# A nanobody against a DUF924 domain-containing protein

The target is a DUF924 domain-containing protein from Gammaproteobacteria.

Target sequence: MQYKDVLDFWFNELEVKDWFAKNLDLDEQIRQRFGKLHQSAVQCELYSWREMPEGRLAEIIVLDQFSRNLYRDSAKAFAADALALALAQQAVQLGEDNKLTSEQKSFLYMPICIASPC

Starting nanobody, numbered sequentially along the chain: QVQLVESGGGLAQAGGSLRLSCAASGRTSDIPIMAWFRQPPGKEREFVAAGDWIVGTTYYADSVKGRFTISRDNAKNTVYLQMNSLKPEDTAVYYCAAFKNINPAADYDKAYWGQGTQVTVSS

Computed backbone of the complex, before any changes:
Amino acid sequence: MQYKDVLDFWFNELEVKDWFAKNLDLDEQIRQRFGKLHQSAVQCELYSWREMPEGRLAEIIVLDQFSRNLYRDSAKAFAADALALALAQQAVQLGEDNKLTSEQKSFLYMPICIASPC
Amino acid sequence: QVQLVESGGGLAQAGGSLRLSCAASGRTSDIPIMAWFRQPPGKEREFVAAGDWIVGTTYYADSVKGRFTISRDNAKNTVYLQMNSLKPEDTAVYYCAAFKNINPAADYDKAYWGQGTQVTVSS
Repeated sequence: MQYKDVLDFWFNELEVKDWFAKNLDLDEQIRQRFGKLHQSAVQCELYSWREMPEGRLAEIIVLDQFSRNLYRDSAKAFAADALALALAQQAVQLGEDNKLTSEQKSFLYMPICIASPC
Repeated sequence: QVQLVESGGGLAQAGGSLRLSCAASGRTSDIPIMAWFRQPPGKEREFVAAGDWIVGTTYYADSVKGRFTISRDNAKNTVYLQMNSLKPEDTAVYYCAAFKNINPAADYDKAYWGQGTQVTVSS
């Protein structure tokens, strides 16, 4: 499983409405396809993805977005929030966010909860 | 708590325009995403458009892309939906929503919702 598989799924296979609508079939699809990857991510085994800006983004999406789909209505949905936040802060500190598109940046920054116009 | 109040709904003719407003009040500083949904007669609520306060990215359902434009006024905590080239199929109750979390799809049920404003498009 490569980080590009995560990005292709999230940005190309899903439609925008899938980001904004509850869909239990989608949740199950994420579980089947990315459940093992998610376990690797929460154990910090995907550190090699951090060599690329898009790899950093993909790791954050797995930790921040997929956790909520896998553990809907459970405290486990938030268990990786601190890790996702730290990775997002590091990406920003290193300027790696500037190599992403605006749409990608929205998901990179989501854990930080940066209010515009701070 | 966040309160959302929609306005600007009404009757329009096909090909016409309407502008919806959604005024947000309360603790709005931790609400990064605002969106419009609609419920056509006898159908389920569906996504229309969204914008984020993070980088200003806007998102549209395919059925409204190119016709509708979401925008915001940060000073007024107000989000707008400019609806051009209206079709009878756009007839629905339009709802404003605000998402306080960082996973819009997974937090749909925890969103703040307005009361809705009726839009009716006649032939």

All structures and outcomes here are computed predictions, not measurements.

## CDR2 and CDR3 along the target's helices

Trial 1 changes the binder at Thr57→Asn and Asn101→Gly. Thr57 hydrogen-bonds to target Ser106, while Asn101 has no lasting contact. Should the binder carry both changes, its affinity is predicted to rise. Asn57 keeps the Ser106 bond and also bonds to the side chain and backbone of target Ser102, whereas Gly101 only grazes target Met110. The amide's extra reach is a plausible cause, though glycine may contribute. This becomes the running best.

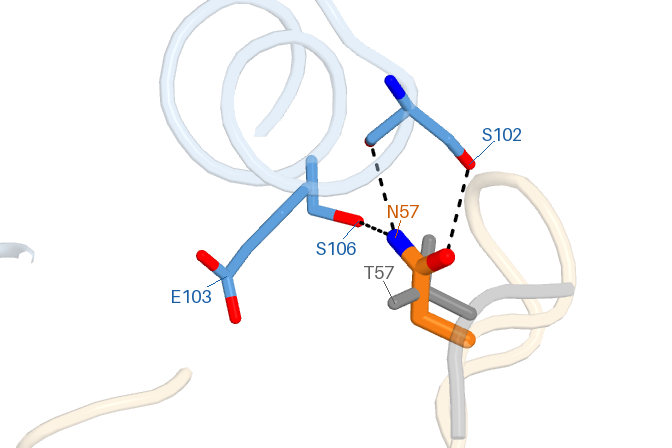
Thr57→Asn beside target Ser102, Glu103 and Ser106, with the old side chain gray, the new one orange and target residues blue. The close-ups each come from a single predicted structure, whose polar contacts are dashed; only those that persist from model to model count as bonds in the text.

Trial 2 combines Asn57→Arg, Ile102→Pro and Asn103→Arg. Asn57 bonds to the target serines, Ile102 lies against target Trp19, Phe20, Phe107 and Met110, and Asn103 bonds to target Trp19, Gln65 and Asn69. The predicted consequence for complex formation is little difference from the running best. The pose shifts: Arg57 still bonds to target Ser102, Pro102 meets target Met110 and Cys113, and Arg103 forms a salt bridge with target Asp64 but sits near the like-charged Arg68. Gains and losses may cancel, and nothing is kept.

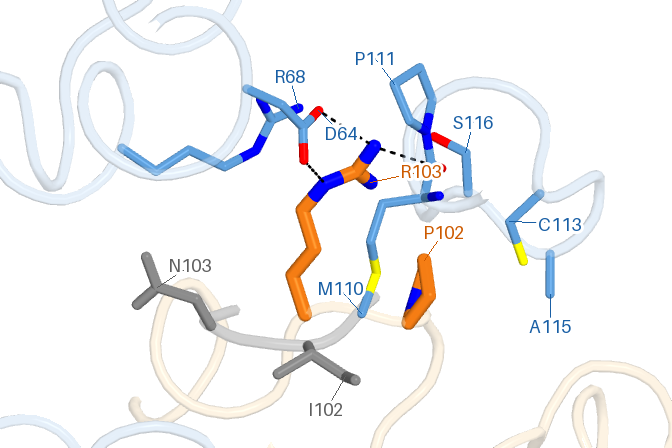
Asn103→Arg and Ile102→Pro with target Asp64, Arg68, Met110 and Cys113.

Trial 3 makes Asp52→Asn and Tyr108→Trp. Asp52 hydrogen-bonds to target Ser106, and Tyr108 has no stable partner. In this variant, modelled recognition of the target is poorer than in the running best. Asn52 retains the bond and Trp108 reaches target Ala21 and Lys22, but binder Asn57 loses its bonds to both serines, which may outweigh the new packing. Both changes are dropped.

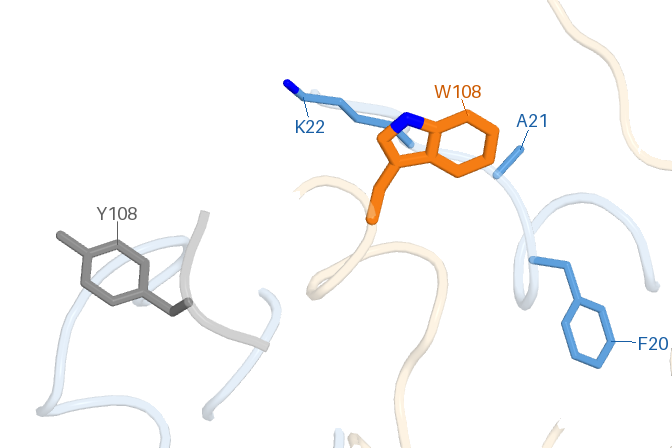
Tyr108→Trp near target Phe20, Ala21 and Lys22, with the old binder laid onto the new pose.

## CDR1 and the neighbouring loops

Trial 4 introduces Asp30→Ser, Trp53→Arg and Asp107→Pro. Asp30 rests on target Pro117, while the other two make no consistent contact. With these introduced, predicted affinity rises above the running best. Ser30 only brushes Pro117 and Arg53 finds no partner, but Pro107 meets target Asp73. Binder Ala105 now leans on target Arg68, binder Asp109 forms a salt bridge with that arginine, and binder Tyr108 lies along target Asp73 to Ala75 and Phe78. Proline may brace CDR3 in this arrangement, though its effect is not isolated. All three changes carry forward.

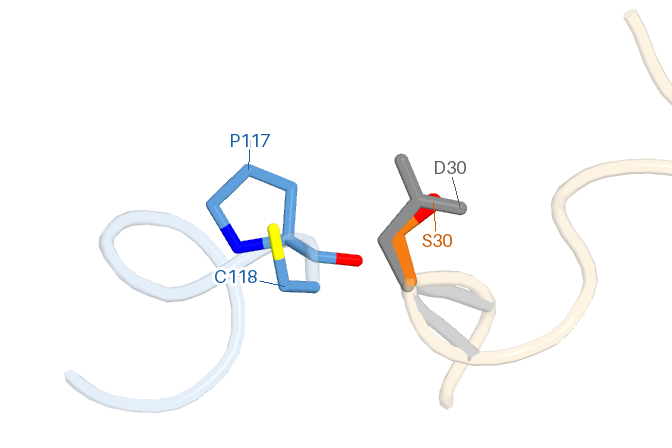
Asp30→Ser beside target Pro117 and Cys118.

Trial 5 tests Ile33→Phe and Gly101→Leu, where the old residues lightly touch target Phe20 and Met110, respectively. Versus the running best, the pair is predicted to bind worse. Phe33 packs against both of those target residues, and Leu101 reaches target Arg68 and Ile114. The added contacts do not explain the decline, and neither change stays.

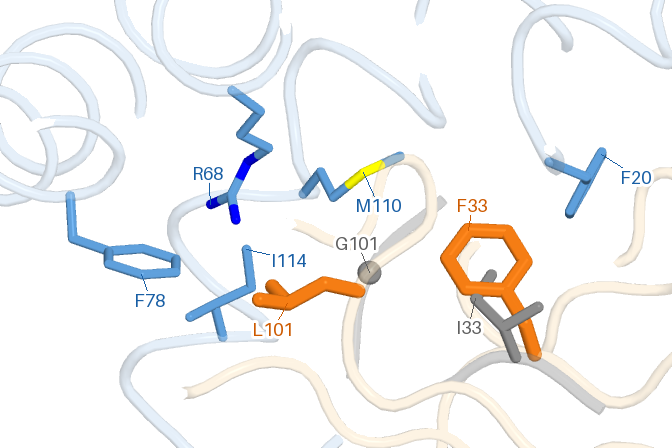
Gly101→Leu and Ile33→Phe among target Phe20, Arg68, Met110 and Ile114.

## Around the binder's Tyr59 and Tyr108

Trial 6 pairs Ala50→Asp with Tyr108→Met. Ala50 sits against target Phe20, and Tyr108 spans target Asp73, Ser74, Ala75 and Phe78. With these changes, the binder is expected to hold the target far less firmly than the running best does. Met108 retains only Phe78, Asp50 presses a carboxylate against Phe20, and binder Tyr59 loses touch with target Phe20 and Ser106. Burying charge against a nonpolar ring is a likely cost. The pair is discarded.

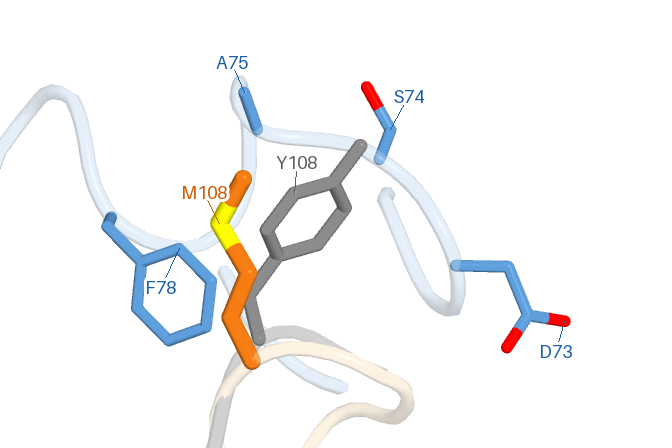
Tyr108→Met beside target Asp73, Ser74, Ala75 and Phe78.

Trial 7 makes Val55→Thr and Tyr59→Glu. Val55 touches target Tyr109, while Tyr59 covers target Val16, Trp19 and Phe20 and bonds to Ser106. Should the binder carry both, its predicted affinity falls far below the running best. The complex cannot be placed reliably, so new contacts are unknown. Both changes make hydrophobic contact positions more polar, which plausibly hurts, and both are dropped.

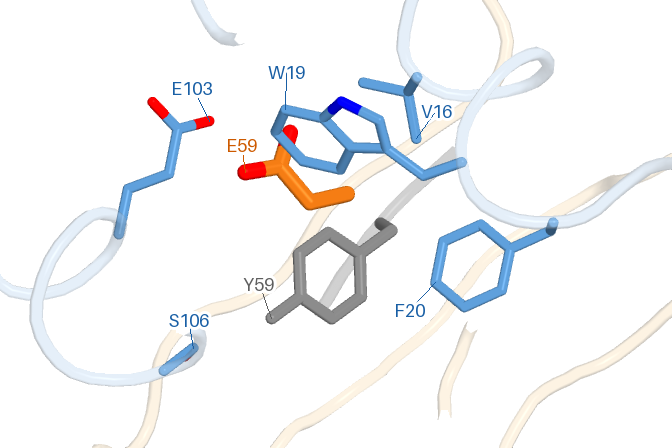
Tyr59→Glu with target Val16, Trp19, Phe20, Glu103 and Ser106.

Trial 8 brings Ser29→Arg and Tyr108→Arg. Ser29 skims target Pro117 and Cys118, and Tyr108 covers the patch around target Phe78. The computed effect on complex formation is about nil, relative to the running best. Arg29 remains peripheral, while Arg108 keeps Phe78 and forms a salt bridge with target Asp81, perhaps repaying the lost ring contacts. The running best stands.

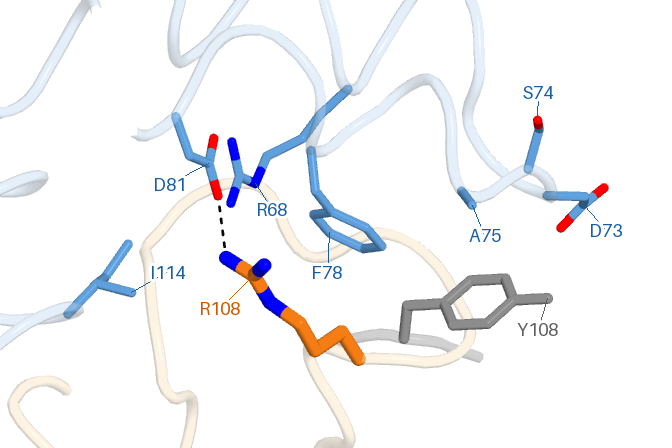
Tyr108→Arg near target Asp73, Ala75, Phe78 and Asp81.

Trial 9 combines Ser29→Gly, Asn57→Val and Tyr59→Gly. Ser29 is at the rim, Asn57 bonds to target Ser102 and Ser106, and Tyr59 covers target Val16, Trp19 and Phe20. In this variant, predicted recognition is far poorer than in the running best. Gly29 gains a backbone bond to target Cys118, but Val57 merely rests on Ser102 and Gly59 scarcely reaches Val16. Losing both the amide's bonds and the ring's packing probably dominates. None is retained.

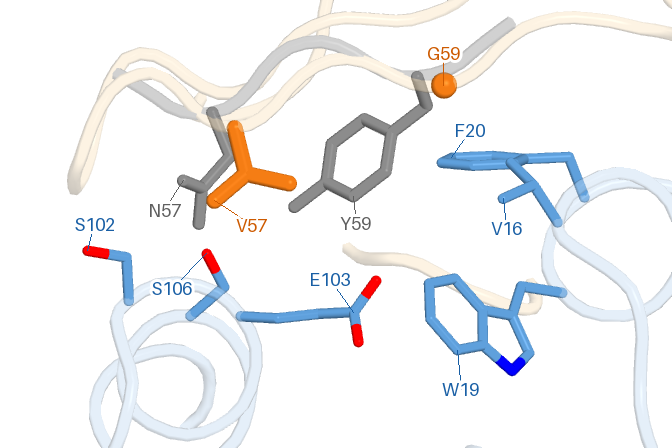
Asn57→Val and Tyr59→Gly with target Val16, Trp19, Phe20, Ser102 and Ser106.

Trial 10 tests Ser30→Tyr, Tyr59→Glu and Ile102→Trp. Ser30 grazes target Pro117, while Tyr59 and Ile102 both touch target Trp19 and Phe20. With these introduced, modelled affinity falls below the running best. Tyr30 meets target Ser116 and Pro117. Glu59 loses Phe20 and lies near the like-charged target Glu103, while Trp102 extends to target Val16 and bonds to Ser106. Tryptophan may partly replace the missing tyrosine, with charge repulsion still a cost. The changes are set aside.

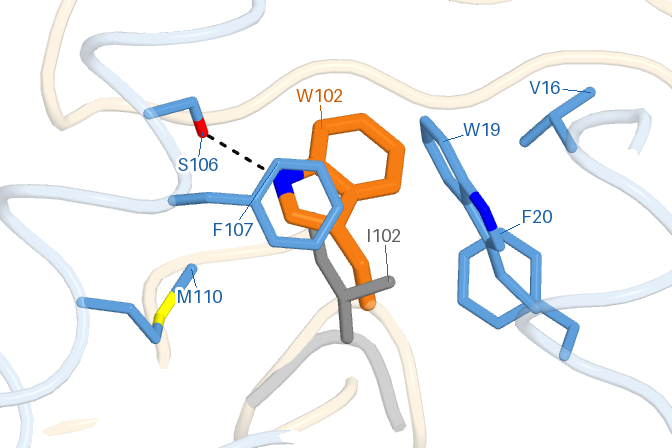
Ile102→Trp among target Val16, Trp19, Phe20, Ser106, Phe107 and Met110.

## The CDR2 tip

Trial 11 makes Asp52→Gly and Val55→Gly, at residues that respectively bond to target Ser106 and touch target Tyr109. Versus the running best, this variant is predicted to bind far worse. Neither glycine holds a contact, and the loop may also become too flexible to present its other side chains well. Both changes are dropped.

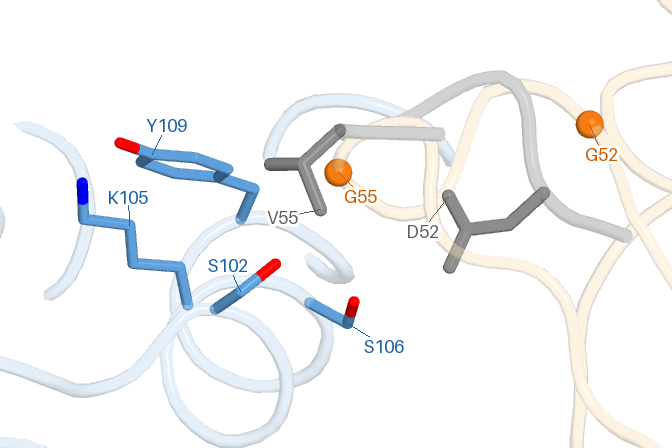
Val55→Gly and Asp52→Gly near target Ser102, Lys105, Ser106 and Tyr109.

Trial 12 combines Ile54→Tyr, Asn57→Ile and Tyr108→Leu. Ile54 nestles among target Ser106, Tyr109, Met110 and Cys113, Asn57 bonds to the target serines, and Tyr108 covers the target's Phe78 patch. With these changes, the binder is expected to grip much less firmly than the running best. Tyr54 keeps the same neighbours, but Ile57 touches target Ser102 and Glu103 without hydrogen bonding, and Leu108 keeps only Phe78. Either loss could matter, and nothing carries forward.

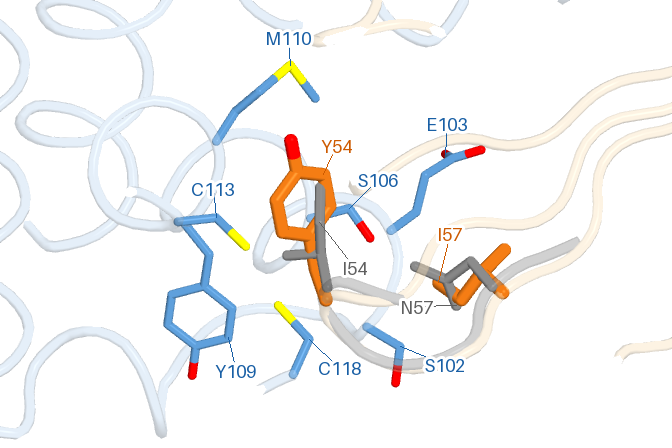
Ile54→Tyr and Asn57→Ile along target Ser102, Ser106, Tyr109, Met110 and Cys113.

## CDR3 and the surface around target Phe20

Trial 13 makes Ser29→Val and Ala106→Leu. The old residues only skim the target, Ser29 at Pro117 and Cys118, and Ala106 at Arg72 and Asp73. Should the binder carry both, its affinity is predicted to hold roughly steady against the running best. The new side chains also make only glancing contact, suggesting there is little here for them to bury. Neither is kept.

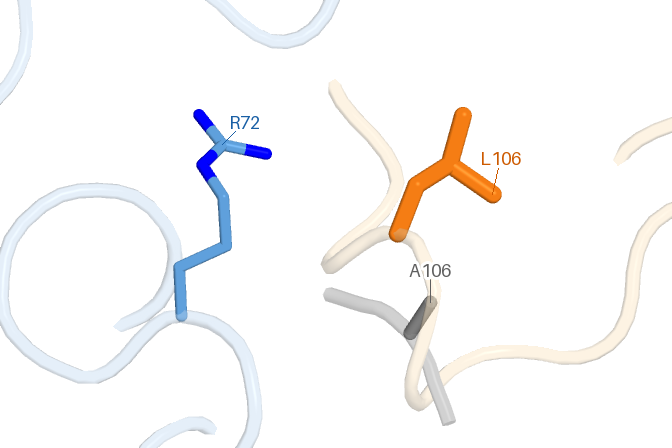
Ala106→Leu beside target Arg72.

Trial 14 introduces Val55→Ala, Ile102→Arg and Asp109→Asn. Val55 touches target Tyr109, Ile102 sits among the target's aromatic residues, and Asp109 pairs with target Arg68 and touches Phe78. The predicted result for complex formation is a loss against the running best. Ala55 meets target Lys105 and Ser106 instead. Arg102 leaves the aromatics for a salt bridge with target Asp81, close to the like-charged Arg68, and Asn109 loses its partners. The new ion pair apparently cannot cover these costs, and all three changes are discarded.

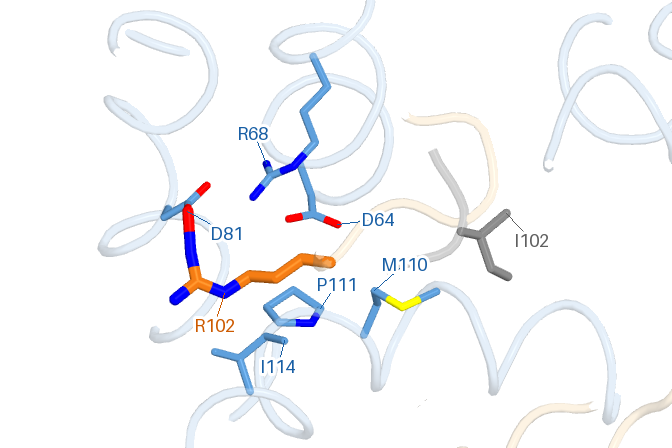
Ile102→Arg near target Asp64, Arg68, Asp81, Met110 and Ile114, with the old binder laid onto the new pose.

Trial 15 pairs Lys100→Tyr with Ile102→Phe. Lys100 grazes target Ile114, and Ile102 contacts target Trp19, Phe20, Phe107 and Met110. In this variant, predicted recognition improves over the running best. Tyr100 stays marginal, while Phe102 lies against target Phe20, Ser106, Phe107 and Met110. Binder Ile33 and Phe99 close onto Phe20 and binder Pro32 onto Met110, although binder Tyr59 loses its Ser106 bond. A snugger hydrophobic core is the likely explanation, and both changes join the running best.

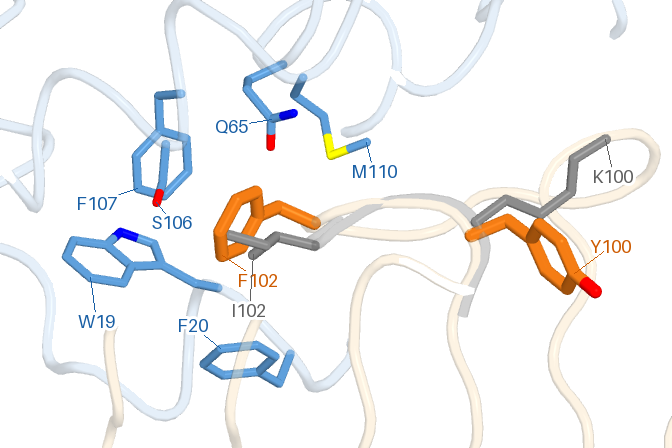
Ile102→Phe and Lys100→Tyr with target Trp19, Phe20, Ser106, Phe107 and Met110.

Trial 16 makes Tyr59→Ile and Phe99→His. Both old rings touch target Phe20, and Tyr59 also covers target Val16 and Trp19. With these introduced, computed affinity falls far below the running best. Ile59 keeps the same partners, but His99 hardly reaches Phe20. The contacts change little for so large a drop, though smaller side chains may enclose Phe20 less well. Both changes are dropped.

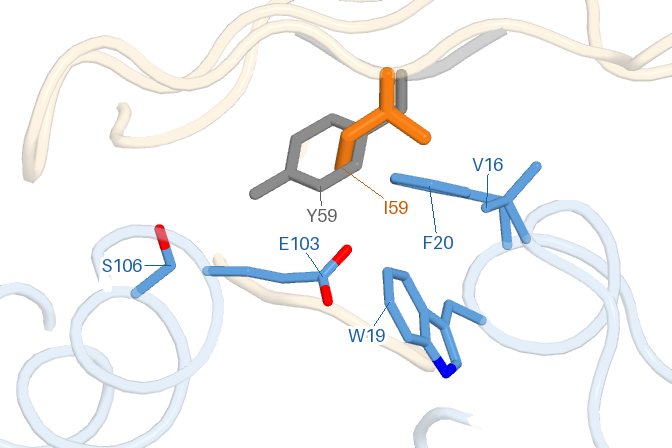
Tyr59→Ile beside target Val16, Trp19 and Phe20.

Trial 17 reverts two positions, Asn57→Thr and Phe102→Ile. Asn57 bonds to target Ser102 and Ser106, and Phe102 sits among target Phe20, Phe107 and Met110. Versus the running best, the pair is predicted to bind worse. Thr57 bonds only to Ser106. Ile102 regains target Trp19, but binder Pro32 and Ile33 lose their packing on Met110 and Phe20. This supports the Asn57 and Phe102 combination without separating their contributions, and both stay.

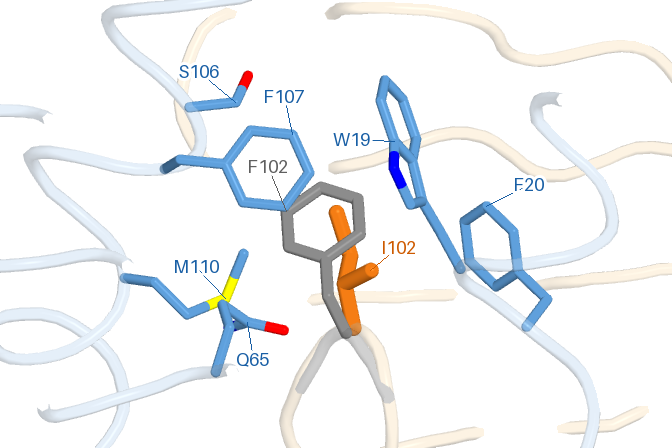
Phe102→Ile among target Trp19, Phe20, Phe107 and Met110.

## The whole interface

The best design overall comes from trial 15 and carries Asp30→Ser, Trp53→Arg, Thr57→Asn, Lys100→Tyr, Asn101→Gly, Ile102→Phe and Asp107→Pro. It is predicted to bind far better than the start, with a confidently modelled interface.

Final sequence: QVQLVESGGGLAQAGGSLRLSCAASGRTSSIPIMAWFRQPPGKEREFVAAGDRIVGNTYYADSVKGRFTISRDNAKNTVYLQMNSLKPEDTAVYYCAAFYGFNPAAPYDKAYWGQGTQVTVSS

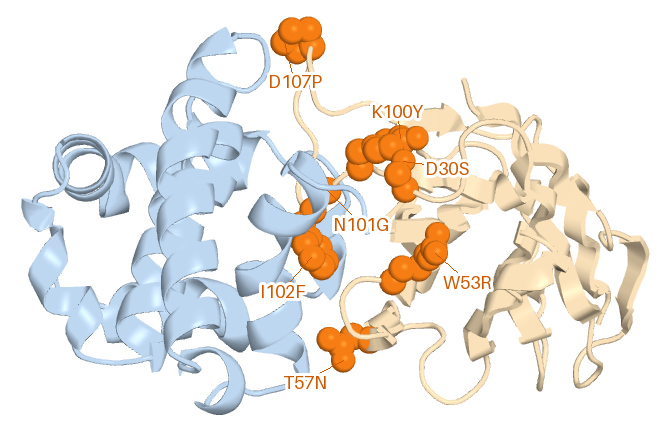
The final complex, with the target pale blue, the binder pale orange and side chains that differ from the start as orange spheres.

Because every trial changes several residues, the preferences at single positions are inferences. The predictions favor a nonpolar enclosure around target Phe20, built from binder Ile33, Phe37, Phe47, Ala50, Tyr59, Phe99 and Phe102. Tyr59's ring seems to matter more than its hydrogen bond. Binder Ile54 and Val55 extend the hydrophobic contact to target Tyr109.

Target Ser102 and Ser106 appear to suit short hydrogen-bonding side chains, supplied by binder Asp52 and Asn57. In CDR3, the favored design has Asn103 bonding to target Trp19, Gln65, Asn69 and Arg72, an acidic Asp109 opposite target Arg68, and Pro107 and Tyr108 against target Phe78. Arginine at binder position 108 appears tolerated, and positions 29 and 106 seem permissive.

The predictions disfavor variants that put an acid against target Phe20, replace binder Tyr59, strip the CDR2 tip to glycine, or put aliphatic residues at binder positions 57 and 108. Added bulk at binder positions 33 and 101 also fares worse, so more contact does not by itself mean stronger predicted binding.